# Reviewing a minibinder for a bacterial ArsR-type helix-turn-helix protein

Target, a bacterial HTH arsR-type domain-containing protein: MGAQLVKDKDSILQRYARVLKVLGNPLRLKIVTALMEKRCRVGKLTDCVNEKLPIISQQIAILRKEGLIEGDRDKNSIKYRIKDRFTKNLIQFVLKELNKENDY

Starting design, a 72-residue helical minibinder: EMTIDEAFELYDLLVEEYEDGDFSDDEDKKEDKNETLDDLRKVAKVLKDYPDDEEAKKLKKELEKLIKKLEK

Computed backbone of the complex, before any changes:
């Protein structure tokens, strides 16, 4: 959440709109959903996302700068998690809807 | 081109790919290994421009070790 001192609904909606704008990029949405899926490890992101690693790193840097995800470096390993509760619920909903599309 | 923050992110992802990767003598894996080497060299080039950044200094040492391992 960062240092949020905002208490009114308009400021909260502006935050939500920003999250939606950032996730409104197909590659960024694909990356965030892949990071949430346990079958897609970080070391296999190029396969999961079907994109070159330098391009993926650019989008992850954007996602981190915008406060949607955070990374925890533990020695030579990194783990990503969704930092924002709104984003987490949104991506969980996207994954649930994707599963429905694949059940036919 | 690549910012230092993007270079740090790329390095973290390359280390994860190396840890999960199988860089055997398999012909299909040789191209992946070369791509990894090329990406590591891109990171090294960016880090060269930030000689006073402490994290860049640490990563440069680890980067050199990883490049050496992959070059055999």
């Amino acid at each position: 959440m960062g240092a949020q001192l905002v208490k009114d609904k308009d400021s909260i909606l502006q935050r939500y709109a920003r999250v939606l704008k950032v996730l409104g990029n197909p590659l960024r949405l694909k990356i965030v959903t892949a990071l949430m899926e346990k079958r897609c490890r970080v070391g296999k992101l190029t396969d999961c996302v079907n994109e070159k690693l330098p391009i993926i790193s650019q989008q992850i840097a954007i996602l981190r700068k915008e406060g949607l995800i955070e990374g925890d470096r533990d020695k030579n390993s990194i783990k990503y998690r969704i930092k924002d509760r709104f984003t987490k619920n949104l991506i969980q909903f996207v994954l649930k809807e994707l599963n429905k599309e694949n059940d036919y | 081109e690549m910012t230092i923050d993007e270079a740090f992110e790329l390095y973290d992802l390359l280390v994860e790919e190396y840890e999960d990767g199988d860089f055997s003598d398999d012909e299909d894996k040789k191209e992946d290994k070369n791509e990894t080497l090329d990406d590591l060299r891109k990171v090294a080039k960016v880090l060269k421009d930030y000689p006073d950044d402490e994290e860049a200094k640490k990563l440069k040492k680890e980067l050199e070790k990883l490049i050496k391992k992959l070059e055999k």

The site spans a helical face of the target, including L53, P54, S57, Q58, I60 and R64, and a neighboring strand and loop region, including R41, V42, R73 and N76 through Y80. The binder's first helix lies across both, with its second and third helices at the margins. All structures and outcomes here are computed, and none has been checked by experiment.

## 1. L13M and D20N

This mutant comes out behind the starting design in the prediction. In the binder's first helix, L13 nestles among the target's L53, I56, S57, I60 and Y80, while D20 forms a salt bridge with the target's R41. Methionine is more flexible than leucine and asparagine lacks the charge, so either could be responsible. The mutant cannot be placed reliably, and both changes are dropped.

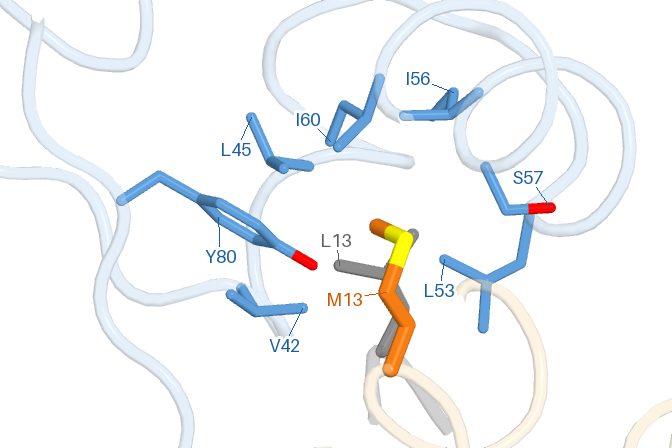
L13M near the target's L53, I56, S57, I60 and Y80, with the old side chain gray, the new one orange and target residues blue. Throughout, dashed lines are the polar contacts of just the one model drawn; the text goes by what most predictions agree on, which may be fewer bonds.

## 2. D39Q and K42R

The calculation strongly disfavors this pair. On the binder's second helix, D39 rests against the target's P54 and K42 grazes it. Longer polar side chains may fit poorly beside the proline ring, but the mutant's position is too uncertain to tell. Neither change is kept.

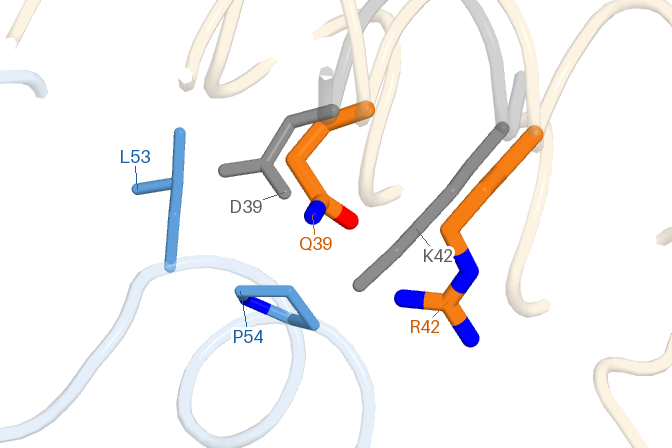
D39Q and K42R beside the target's L53 and P54.

## 3. D32M

D32M is expected to reduce affinity sharply and is discarded. The binder's D32, in the second helix, has no lasting contact with the target, yet the mutant finds no dependable binding arrangement. The contacts do not explain the loss.

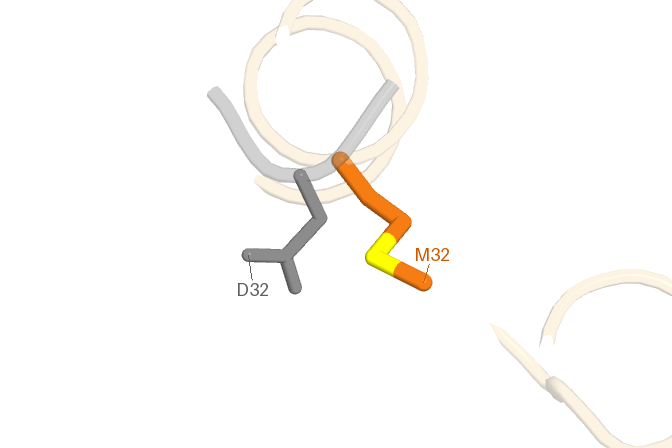
D32M laid onto the earlier design's pose, with no target residue close enough to draw.

## 4. D12Q

With D12Q, the binder falls far behind in the prediction. Its D12, in the first helix, touches the target's I78 and forms a salt bridge with R73. Glutamine is longer and neutral, and the mutant has no well-defined placement. This lone change suggests that a short acidic side chain matters opposite that arginine. The starting design remains the best so far.

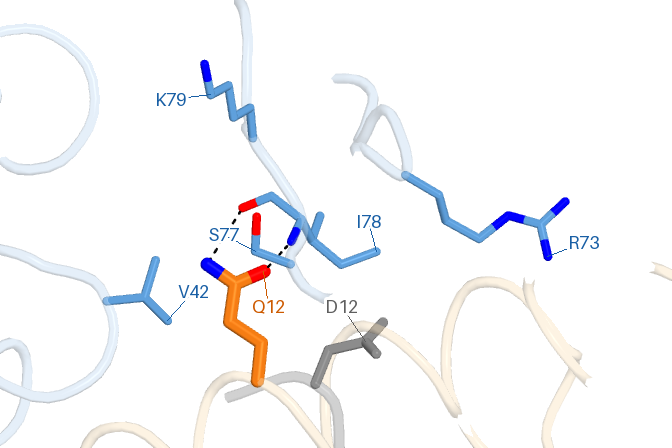
D12Q near the target's R73, S77 and I78.

## 5. F8I and E19N

The calculation favors these two first-helix changes. The binder's F8 has no stable target contact, whereas I8 brushes the target's R73. Binder E19 only skims the target's N76, but the shorter N19 hydrogen-bonds to its backbone. Elsewhere, binder D20 gains packing on the target's K44, and binder E17 loses its hydrogen bond to the target's T46.

An amide can donate a hydrogen bond where a carboxylate cannot, which may help, although neither change is tested alone. Both are carried forward in the best design so far.

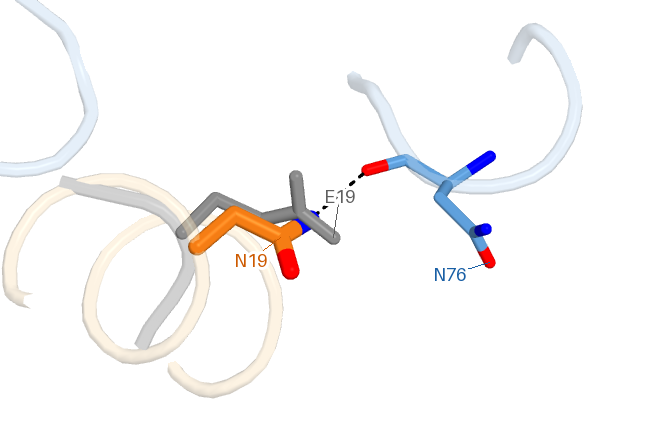
E19N beside the target's N76.

## 6. L13Y

A large drop in affinity is predicted for L13Y. The binder's leucine occupies the largely nonpolar patch around the target's L53, I60 and Y80, and the tyrosine mutant cannot be positioned with confidence. A bulky ring with a hydroxyl is probably too much for this space. Leucine stays.

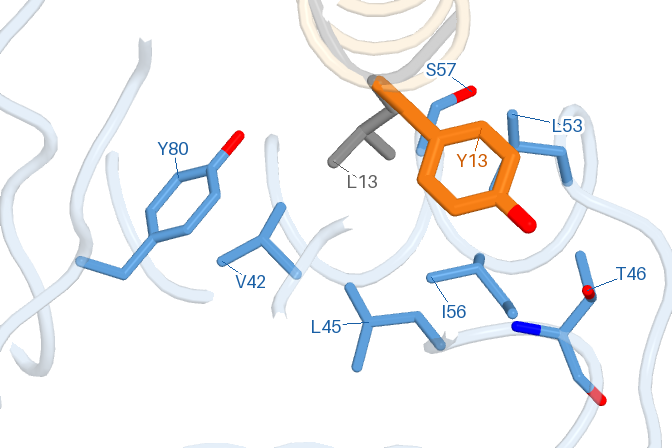
L13Y laid onto the earlier design's pose, near the target's L53, I56, S57 and Y80.

## 7. L10F and L13V

This pair is heavily disfavored by the calculation and is not kept. The binder's L10 lies on the target's L53, P54 and S57, one helical turn from binder L13. Phenylalanine may crowd that surface and valine may underfill the adjacent one, but no trustworthy complex emerges to separate the effects. Together with the earlier substitutions at position 13, this suggests that shape matters as well as hydrophobicity.

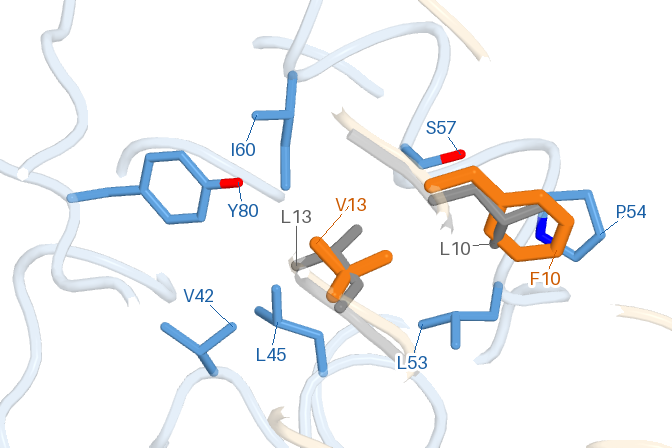
L10F and L13V near the target's L53, P54, S57 and I60.

## 8. E9T and K42L

These changes are expected to enhance affinity. The binder's E9 packs against the target's S57, I60 and Y80, with a salt bridge to R64 and a hydrogen bond to Y80. T9 keeps the S57 and I60 contacts and hydrogen-bonds to R64, giving up Y80 and the charge pair. Binder L42 settles onto the target's P54, which lysine only grazed, and binder M2 joins it there.

Nonpolar cover over the proline is a plausible source of the gain, though the credit cannot be divided. Both changes enter the best design so far.

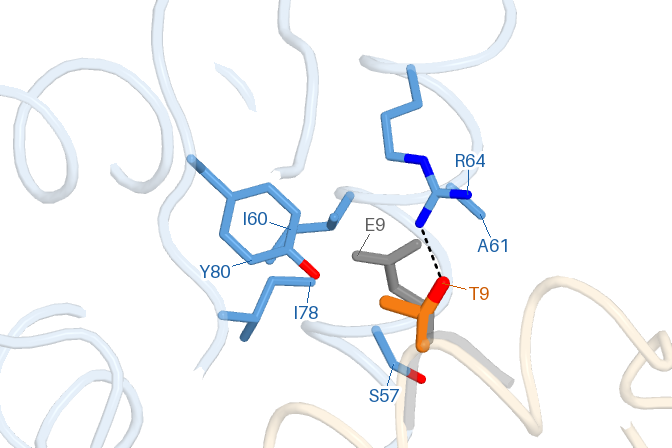
E9T near the target's S57, I60, R64 and Y80.

## 9. E6A

E6A comes out ahead in the prediction and is carried forward. Early in the binder's first helix, E6 leans on the target's Q58. Alanine retains that contact and adds a backbone hydrogen bond to the target's S57, while binder T9 loses its hydrogen bond to the target's R64. The small side chain probably lets the helix sit closer.

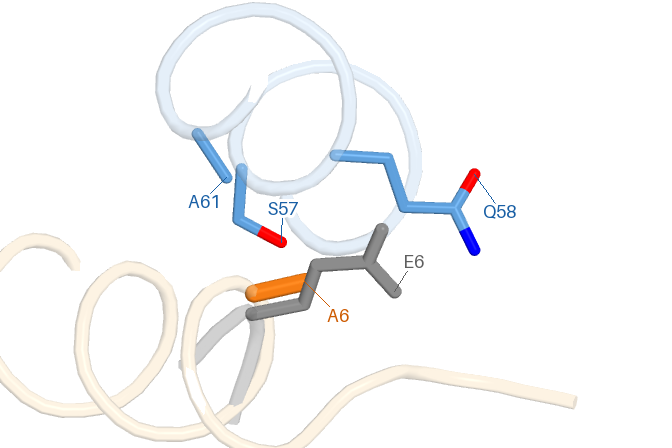
E6A beside the target's S57, Q58 and A61.

## 10. E16T and E17Q

The prediction puts this mutant about level with the best design so far. Binder T16 keeps glutamate's packing on the target's V42 and S77 and its hydrogen bond to the I78 backbone, but loses the S77 hydrogen bond and I78 packing. Binder E17, which by now bonds to the target's T46 again, becomes a glutamine resting on G43. Binder D20 also loses a salt bridge it has acquired with the target's K44. These polar contacts appear dispensable, but the changes bring no gain and are left out.

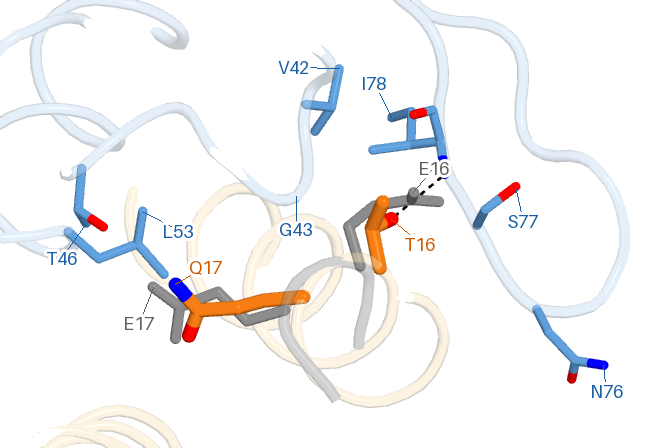
E16T and E17Q near the target's V42, G43, T46, S77 and I78.

## 11. A6M and D12Y

Predicted affinity falls steeply with this pair. Binder M6 still touches the target's Q58 but lacks the backbone bond to S57. Binder Y12 packs against the target's R73 and I78 without the salt bridge. The binder's L13 gains the target's I56, but its M2 leaves P54, and its E16 and N19 lose hydrogen bonds to S77 and N76. Losses along the helix suggest that added bulk shifts it, through either change or both. Neither is adopted.

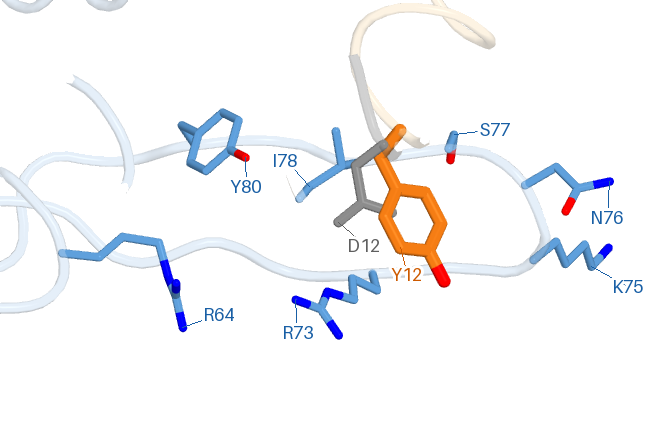
D12Y near the target's R73, S77 and I78.

## 12. D12V and N19H

This mutant lands well behind in the prediction, by a large margin, and is set aside. Binder V12 contacts the target's R73, S77 and I78 but cannot pair with the arginine's charge. Binder H19 loses the hydrogen bond to the target's N76 backbone and makes no lasting contact. The binder's L13 also leaves the target's I60, and its E16 loses the V42 contact and S77 hydrogen bond. Either change may contribute, but packing again seems a poor substitute for the D12 salt bridge.

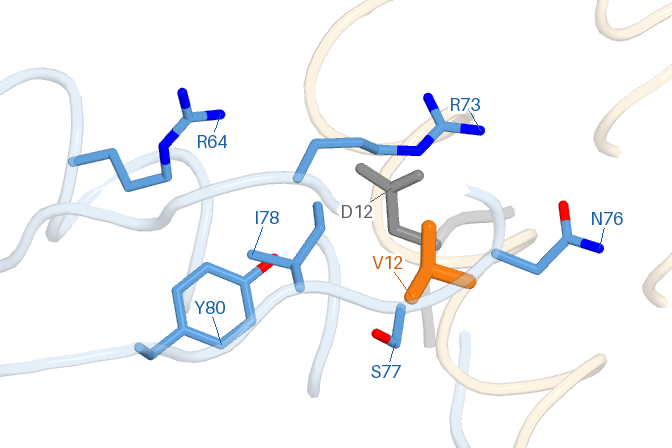
D12V near the target's R73, S77 and I78.

## 13. E16T

On its own, E16T leaves expected affinity essentially unchanged. The binder's threonine again holds the target's V42, S77 and I78 backbone, while the S77 hydrogen bond and I78 packing disappear, as does binder D20's salt bridge to the target's K44. A long acidic side chain seems unnecessary here. With nothing gained, E16 stays.

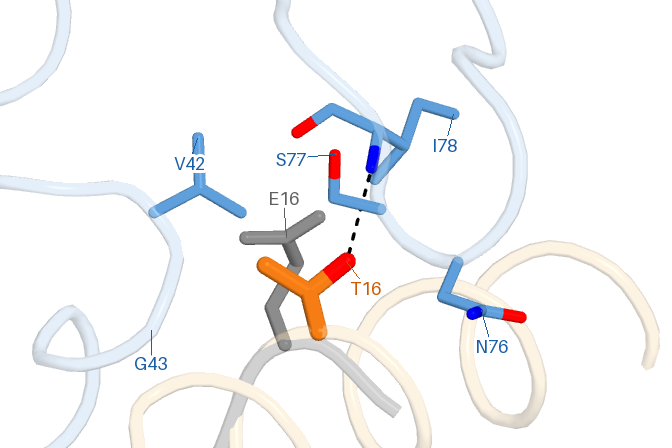
E16T beside the target's V42, S77 and I78.

## 14. F23D and D39N

The calculation shows no real preference for or against this pair, and it is not carried forward. Binder position 23, in a loop, has no persistent target contact with either residue. Binder N39 rests on the target's P54 as aspartate does, suggesting that this contact needs no charge.

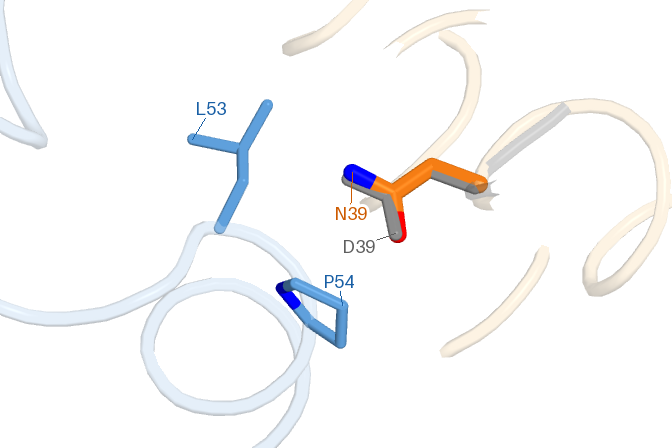
D39N beside the target's L53 and P54.

## 15. A6Q and E55A

This combination is expected to reduce affinity and is dropped. Binder Q6 keeps the target's Q58 but loses the backbone bond to S57. As in the A6M mutant, the binder's M2 leaves the target's P54 and its L13 gains I56, consistent with a larger residue displacing the helix. However, E55A also removes the salt bridge from the binder's third helix to the target's R73, so the cause is not isolated.

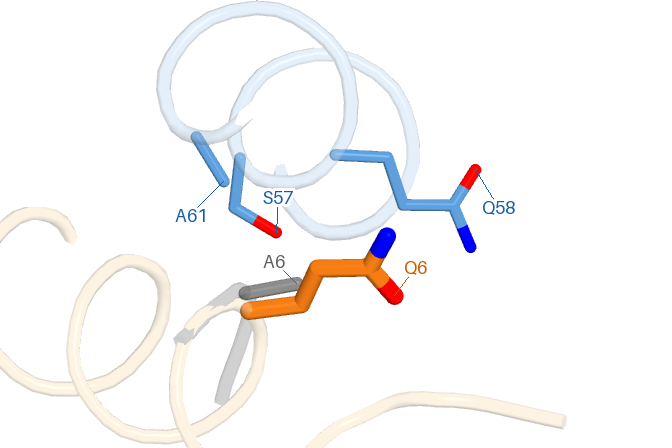
A6Q beside the target's S57, Q58 and A61.

## 16. K57R

K57R makes little difference to the prediction and is not kept. Neither lysine nor arginine at this position in the binder's third helix engages the target, and the positive charge is preserved.

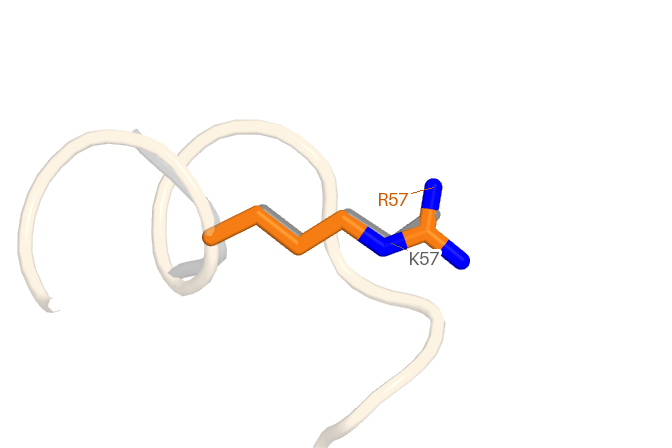
K57R, with no target residue close enough to draw.

## 17. T9I and E16A

Expected affinity holds roughly steady with these changes. Binder I9 adds the target's A61 to threonine's contacts with S57 and I60. Binder A16 retains only the target's V42, giving up S77 and I78, and binder V15 leaves the target's N76. Both positions may be tolerant, or a gain at one may offset a loss at the other. The best design so far stands.

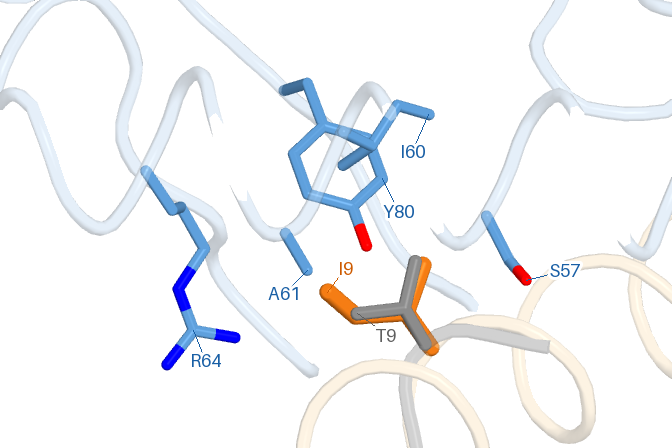
T9I near the target's S57, I60 and A61.

## 18. E35M and E55F

The calculation disfavors this mutant by a wide margin. In the binder's second helix, E35 only brushes the target's K52, and methionine loses even that. Binder F55 skims the target's R73 where glutamate formed a salt bridge. Losing that charge pair is the likelier cause, though it is not tested alone. Both changes are discarded.

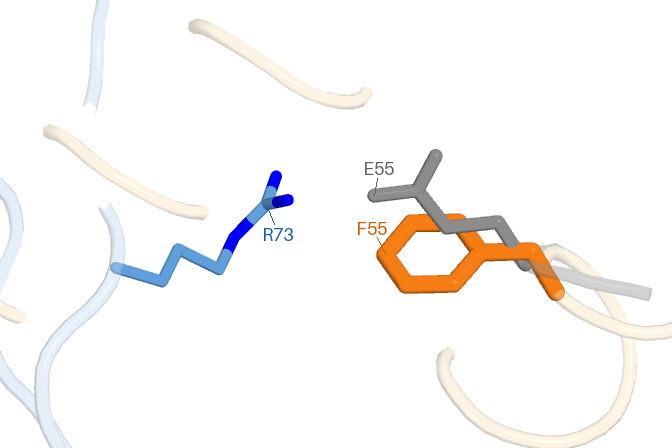
E55F beside the target's R73.

## The resulting design

The best design overall is mutant 9, carrying E6A, F8I, E9T, E19N and K42L. It comes out far ahead of the starting design in the prediction, with a confidently modelled interface.

Final sequence: EMTIDAAITLYDLLVEEYNDGDFSDDEDKKEDKNETLDDLRLVAKVLKDYPDDEEAKKLKKELEKLIKKLEK

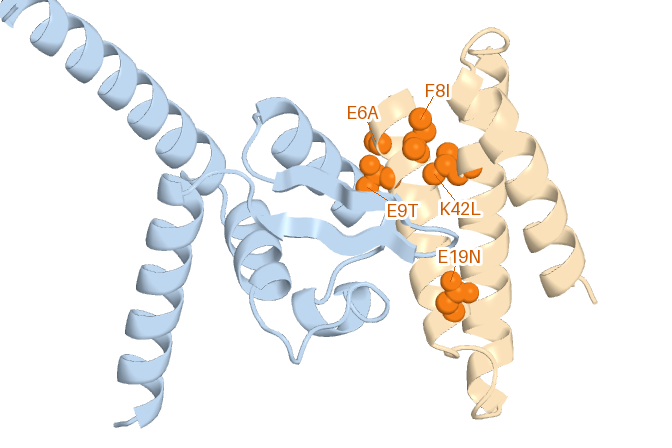
The final complex, with the target pale blue, the binder pale orange and the side chains that differ from the start as orange spheres.

## What this target wants from a binder

The predictions favor a closely seated first helix, with binder L10 and L13 covering the target's L53, P54, S57 and I60. They favor a small residue at binder position 6, where alanine permits a backbone hydrogen bond to the target's S57. Opposite the target's R73, they favor acidic side chains: most clearly binder D12, and probably binder E55.

Binder N19 against the target's N76 backbone and binder L42 on the target's P54 belong to favored pairs, as do I8 and T9, so their individual value is uncertain. Binder position 16 accepts threonine, and positions 9, 17 and 39 appear to allow some variation.

The calculations argue against replacing binder L13, enlarging position 6, or trading the charges facing the target's R73 for neutral side chains. They also disfavor methionine at binder position 32, so a residue without target contacts is not necessarily free to change.